Designing a nanobody against Cas2

The target is the CRISPR-associated protein Cas2, from unclassified Gammaproteobacteria.

Target sequence: MKYAVVINLDYSSHPQALLGRLWQDIKHGMEEAGFARDGRCFTIQLPREQACALARSVMEQLAAQSEYHAHHIHSYLKDFYGYDVSATTNLLVAPLDGIVVRQERED

Starting nanobody, numbered sequentially: QVQLQESGGGLVQPGGSLTLSCAASGYISKIRIMGWFRQAPGKENEGVAAILAALDLITYADSVKGRFTISRDNAKDTVYLRMNSLKPEDTAIYYCASFTVREARTGRIKYWGQGTQVTVSS

Predicted complex (target, then binder):
Amino acid sequence: MKYAVVINLDYSSHPQALLGRLWQDIKHGMEEAGFARDGRCFTIQLPREQACALARSVMEQLAAQSEYHAHHIHSYLKDFYGYDVSATTNLLVAPLDGIVVRQERED
Amino acid sequence: QVQLQESGGGLVQPGGSLTLSCAASGYISKIRIMGWFRQAPGKENEGVAAILAALDLITYADSVKGRFTISRDNAKDTVYLRMNSLKPEDTAIYYCASFTVREARTGRIKYWGQGTQVTVSS
């Protein structure tokens, strides 16, 4: 099973310097726990309950740091949610057999 | 930054029991795995048991399943290894370790205790 957790910070309500540091700590903690990151989306090969418990434990670790007081860390979050990504479709591959799909390569 | 101290080793007869303790100091989070490893003379270090507190996930080596039980103190960063039905082949230095999933995948476990000797002999 594969599960995704999305984390967005509330940049409209807090100083950017503090949130920049928090974001680096979130990235590090989620990756150390075994999540792969794509932007603000973190994925892991775990079922829902385990992936969610692990992501919450990353936040608990951060809340224990003096900079991010335990009772206030969720106030920095705009989004903290998850969803199941076990079934995915590669939209770069055409459904028609043998038909060339031209990819736009500007990167 | 994490200091680990094992205790509880000793000499025991075959079929006997021992409980090992690993007290951690410093910064331990629930996303860290706490594990026991052992090394007998002339053998490679092997994993024995591990617990990931964030998920309440416990693993054992096949050679110890049903005989050994790992547990943790919910109030402290202390893990225990209760060893029952001990056999002479359990004789080893037992090490406590603390690591993340990433560290386990890369094989670069940095935080080890000093070890405690368990000797199973008549």

All structures and effects on binding here are a prediction model's best guesses, not measurements.

The first mutant combines K30R, I31N and R105F. In the nanobody, K30 forms a salt bridge with target E60, I31 rests on target A33, L54, S57, V58 and Q61, and R105 grazes target G34. Binding is predicted to stay about the same, so the starting design stays. The pose shifts: R30 loses the salt bridge, N31 trades some packing for hydrogen bonds to target S57 and Q61, and F105 lies against target Q45. Gains and losses may cancel.

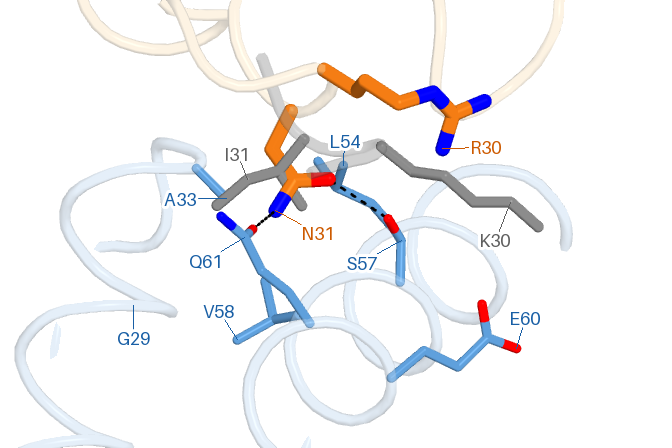
I31N and K30R near target A33, L54, S57, E60 and Q61, with old side chains gray, new ones orange and target residues blue. In every panel, a dashed line is a polar contact in that particular model; the description keeps to bonds found in a majority of the models.

Next come L55Y and E103R. The nanobody's L55, in CDR2, contacts target Q50 and L54, while E103, in CDR3, sits near the like-charged target E32. The pair is predicted to diminish binding and is dropped. Reversing the charge looks sensible on paper, but the mutant has no reliable pose to show which substitution hurts.

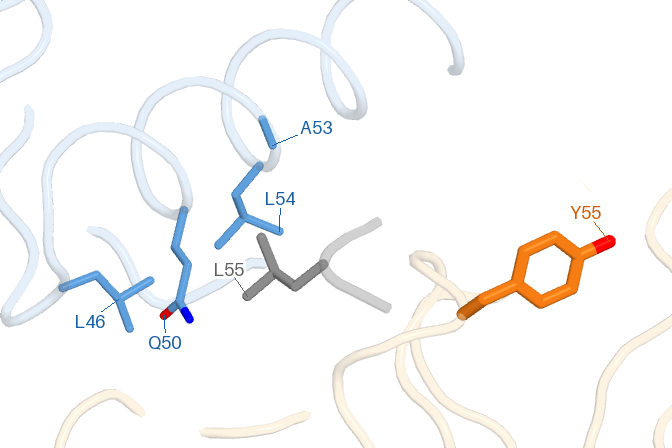
L55Y overlaid on the earlier pose, beside target L46, Q50, A53 and L54.

L57F, R102I and R105W are tried together. The nanobody's L57 and R105 only brush target Q50 and G34, respectively, whereas R102 holds target E32 through a salt bridge and a backbone hydrogen bond. This mutant is predicted to destabilize the complex and is set aside. Its placement is uncertain, though isoleucine cannot form that salt bridge, which may contribute.

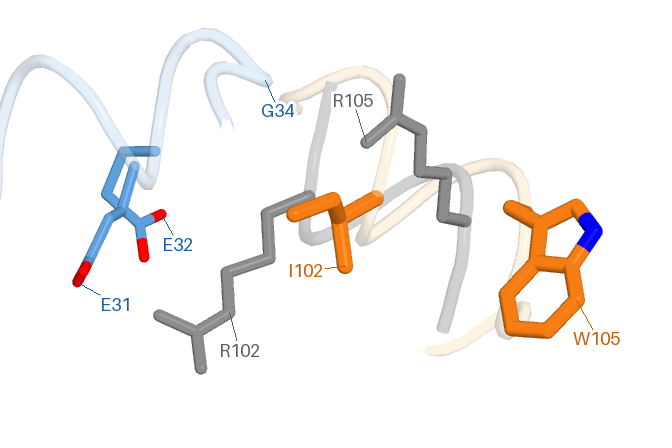
R102I and R105W overlaid on the earlier pose, near target E31, E32 and G34.

R105K alone alters the CDR3 residue that skims target G34. Predicted binding is essentially unchanged, and the starting design remains. Lysine preserves the charge, but the model cannot place this mutant confidently, so it teaches little.

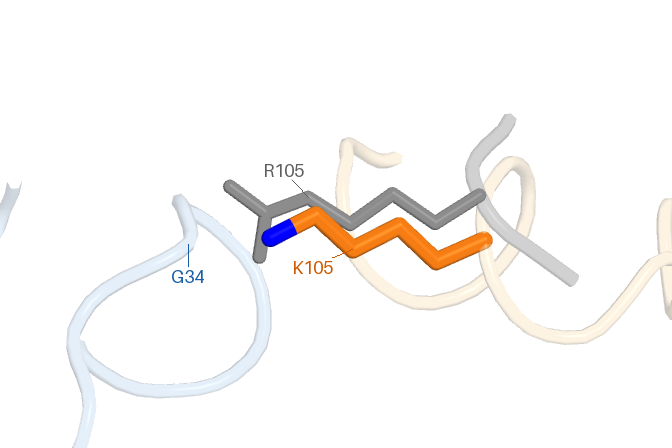
R105K beside target G34.

T100N changes a CDR3 threonine that touches and hydrogen-bonds to target E32. It is predicted to boost binding greatly, giving a new best design so far. In a shifted pose, N100 hydrogen-bonds to the backbone of target E31 and E32 and settles against A33 and G34. The nanobody's R32 also gains a salt bridge with target E32, and R105 reaches target Q45. Backbone carbonyls at the end of a helix often lack partners, and asparagine's amide probably supplies one here.

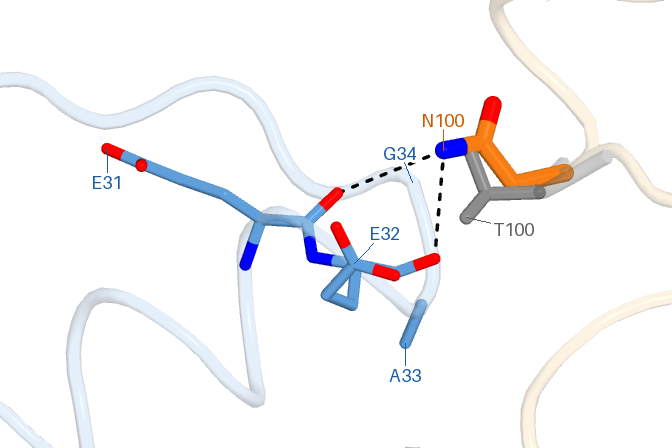
T100N near target E31, E32, A33 and G34, with the old nanobody overlaid on the new pose.

On that background come A54V, N100Y and R105L. The nanobody's A54 lightly touches target L54 and S57, N100 bonds to the helix end, and R105 hydrogen-bonds to the backbone of target Q45. The prediction is a sharply destabilized complex, and none is kept. No dependable pose emerges. Losing the asparagine's hydrogen bonds is a plausible cause, but the other substitutions may share the blame.

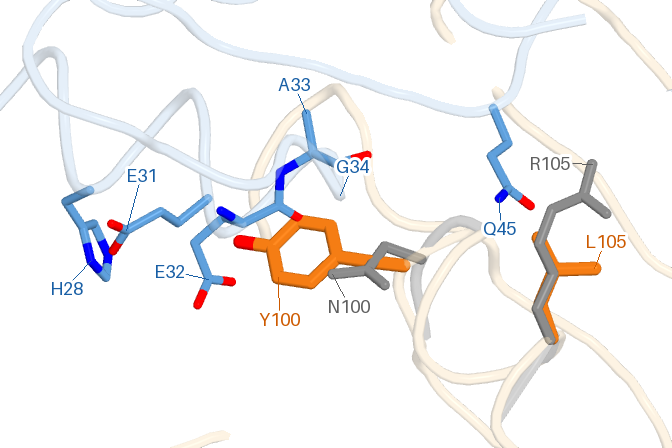
N100Y and R105L overlaid on the earlier pose, near target E31, E32, G34 and Q45.

I31F enlarges the CDR1 residue lying on target E32, A33, L54, S57 and V58. It is predicted to diminish binding severely and is not retained. F31 covers much the same patch and reaches target Q61, while the nanobody's S29 loses its hydrogen bond to that glutamine. The ring may disturb how the rest of this loop meets Q61.

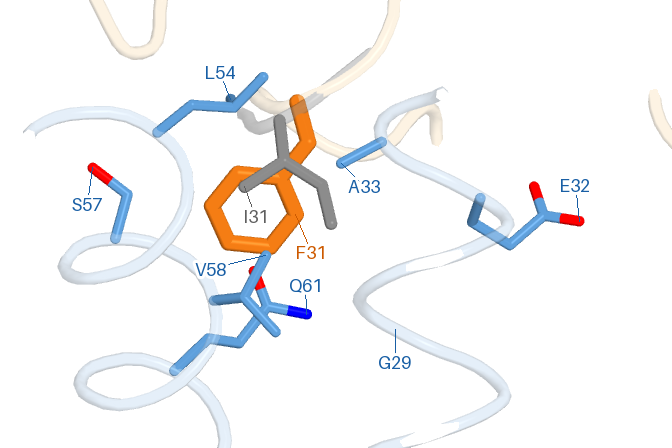
I31F against target A33, L54, S57, V58 and Q61.

The next mutant carries I33V, A53E and R105F. The nanobody's I33 and A53 have no consistent target contact, while R105 packs against target Q45 and bonds to its backbone. Together they are predicted to destabilize the complex, so they are discarded. V33 and E53 still make no steady contact, and F105 only grazes Q45. The missing hydrogen bond could matter, as could indirect effects on loop shape.

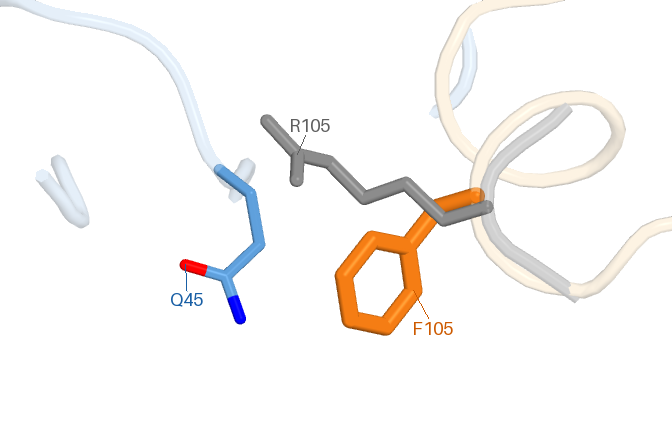
R105F beside target Q45.

I31F is now paired with R105H, changing the nanobody's contacts with the patch around target A33 and V58 and with target Q45. A steep drop in binding is predicted, and the T100N design stays. H105 touches Q45 without the hydrogen bond, and the nanobody's S29 again lets go of target Q61. Since I31F alone fares similarly, it may account for the loss.

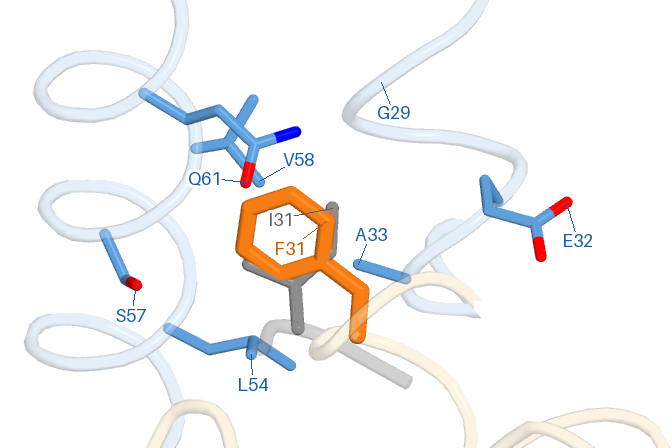
I31F among target E32, A33, S57, V58 and Q61.

Y27W and S29G replace CDR1 residues that both hydrogen-bond to target Q61. This pair is predicted to stabilize the complex and joins T100N in the best design so far. W27 packs against Q61, G29 hardly touches it, and in CDR3, V101 gains contact with target I44 and K110 a salt bridge with target E32. A broad ring on a more flexible loop may seat the nanobody better, though the two effects cannot be separated.

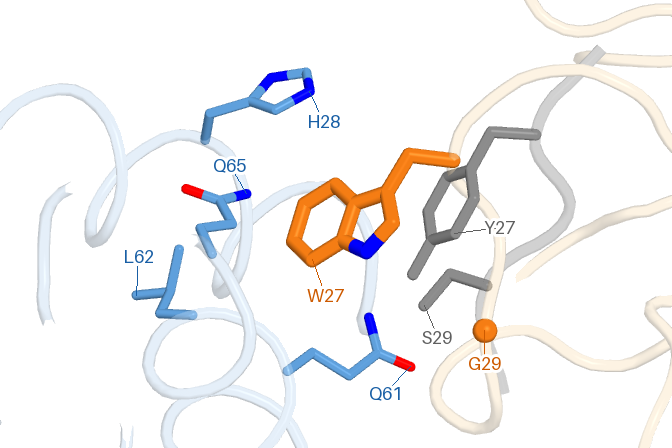
Y27W and S29G near target H28, Q61, L62 and Q65.

L52W enlarges a CDR2 residue with no steady target contact. The predicted effect on binding is negligible, and it is not adopted. W52 reaches target L54, and the nanobody's K30 and Y111 gain polar contacts with target E60 and E32, respectively. Why these additions bring no benefit is unclear.

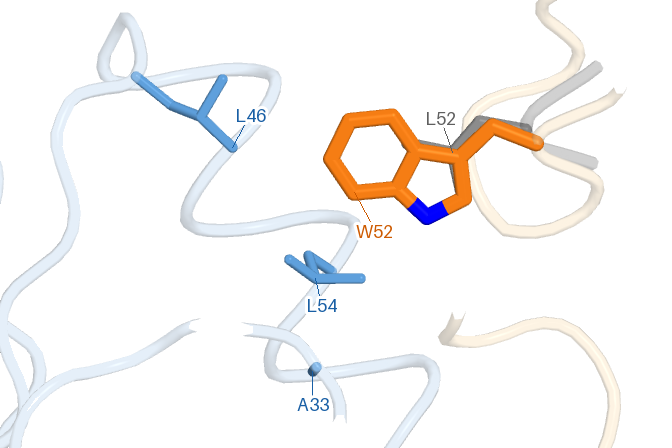
L52W near target A33, L46 and L54.

I31F is tried in the W27/G29 loop, where the isoleucine contacts target A33, L54, S57 and V58. The complex is predicted to be about as stable as before, so I31 stays. F31 leaves target L54 and adds E32 and Q61, while W27 spreads onto target H28 and G29. Perhaps the ring is tolerated here because this loop has no serine bond to Q61 to lose.

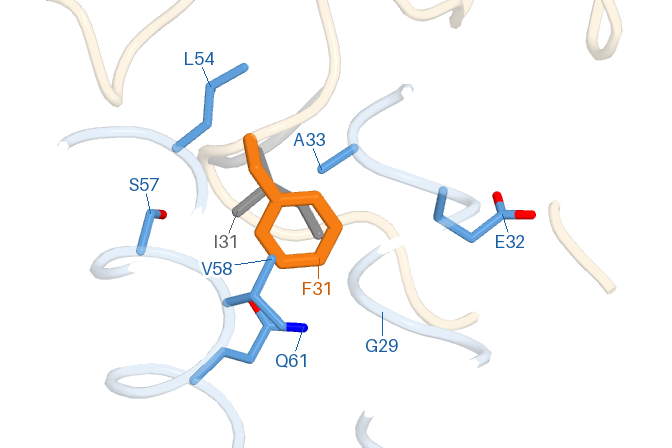
I31F against target E32, A33, S57, V58 and Q61.

L57V shortens a CDR2 residue that just brushes target Q50. Predicted binding holds level, and the substitution is not kept. Valine makes the same glancing contact, as might be expected at the rim of an interface.

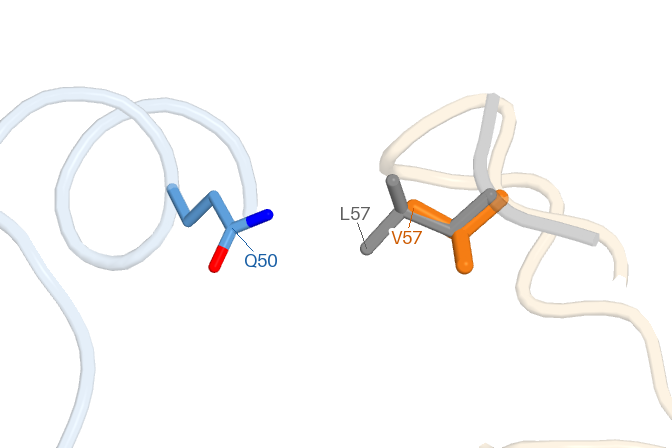
L57V beside target Q50.

K30Q, A54L and L55R follow. The nanobody's K30 grazes target Q61, its A54 grazes target A53, L54 and S57, and its L55 nestles against target Q50, A53 and L54. The mutant is predicted to diminish binding substantially and is dropped. Q30 and the new leucine pack against target Q61 and S57, respectively, but R55 keeps only target A53. A charged side chain may suit this largely nonpolar spot poorly, although the leucine could also crowd the helix.

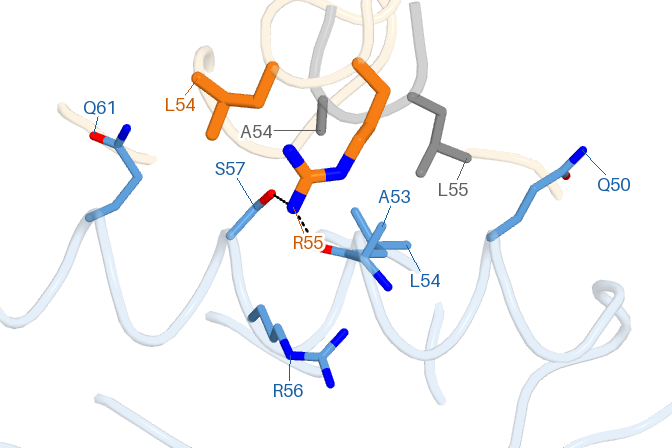
L55R and A54L near target Q50, A53, L54, R56 and S57.

Another mutant combines G29S, I31F and L52W. The nanobody's G29 skims target Q61, I31 lies on target A33, L54, S57 and V58, and L52 has no steady contact. The combination is predicted to boost binding and becomes the best design so far. F31 spans target G29, E32, A33, S57, V58 and Q61, W52 covers target L46 and L54, and W27 extends to target G29, L62 and Q65. Neither I31F nor L52W helps alone, so they may cooperate, with W52 covering the leucine that F31 vacates. The restored S29 makes no steady contact but could help shape the loop.

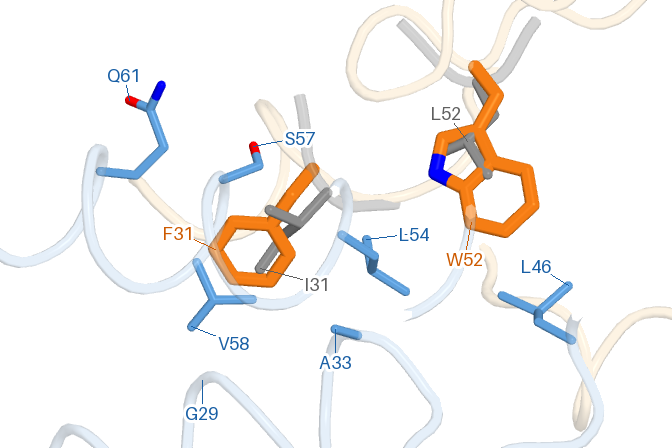
I31F and L52W near target G29, A33, L46, L54, V58 and Q61.

F31S puts a small polar residue in place of the ring lying between the target's two contacted helices. It is predicted to destabilize the complex markedly, so F31 stays. S31 touches target A33 and hydrogen-bonds to Q61, as nanobody S29 and K30 now do, but W27 loses target G29, L62 and Q65. The new hydrogen bonds apparently cannot replace the lost packing.

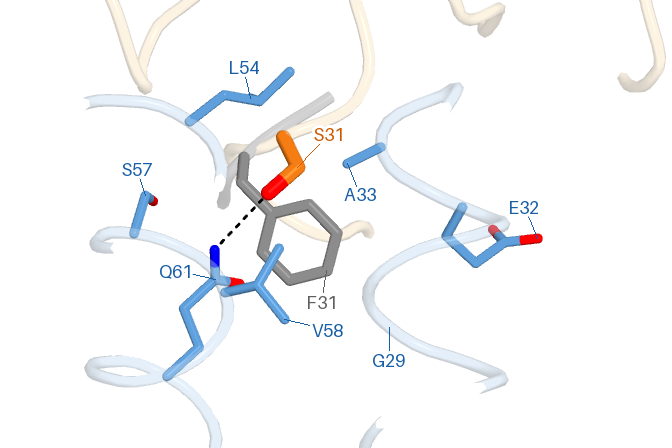
F31S near target G29, E32, A33, S57, V58 and Q61.

R32K and L55F are tested together. The nanobody's R32 grips target E32 by a salt bridge and a hydrogen bond to its backbone, and L55 contacts target Q50, A53 and L54. Binding is predicted to diminish considerably, and neither is kept. K32 retains the salt bridge but loses the hydrogen bond, F55 touches the same residues as leucine, and some CDR1 packing disappears. Arginine's extra donors, leucine's compact shape, or both may matter.

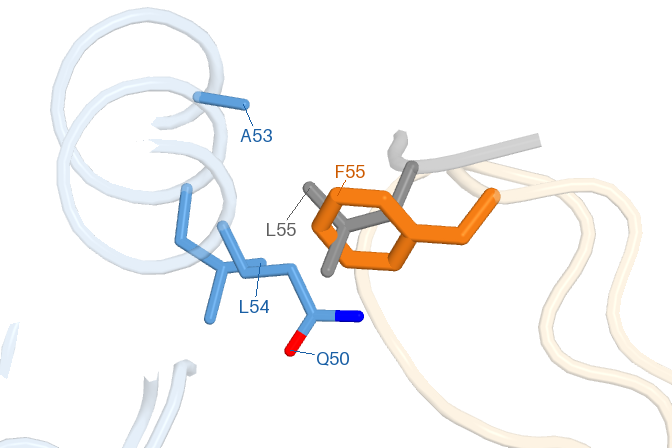
L55F against target Q50, A53 and L54.

The best design overall carries Y27W, I31F, L52W and T100N, with serine restored at position 29. It has a confidently modelled interface and is predicted to bind far better than the starting nanobody.

Final sequence: QVQLQESGGGLVQPGGSLTLSCAASGWISKFRIMGWFRQAPGKENEGVAAIWAALDLITYADSVKGRFTISRDNAKDTVYLRMNSLKPEDTAIYYCASFNVREARTGRIKYWGQGTQVTVSS

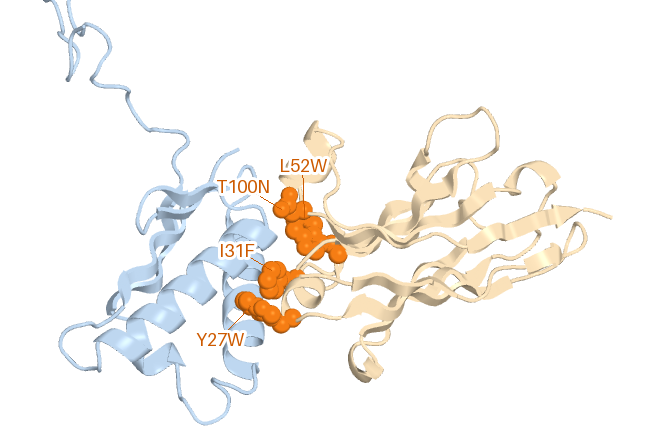
The final complex, with the target pale blue, the nanobody pale orange and side chains that differ from the start as orange spheres.

For this target, the predictions favor a polar anchor beside a broad nonpolar surface. The clearest single gain comes from asparagine at nanobody position 100, bonding to the backbone around target E32. Nanobody R32 and K110 pair with that glutamate's charge. The preferred packing comes from W27 over target Q61, L62 and Q65, F31 between the helices at target A33 and V58, and W52 on target L46 and L54, with L55 alongside on target Q50, A53 and L54.

The predictions argue against shrinking F31 to serine in this setting, and against introducing it while the loop still has Y27 and S29. Every mutant replacing L55, R32, N100 or R102 also fares worse, though always with other substitutions present, so keeping them is a precaution. The aromatic residues are best judged as a set, since one that looks neutral or harmful alone can belong to the best predicted interface once its neighbors change.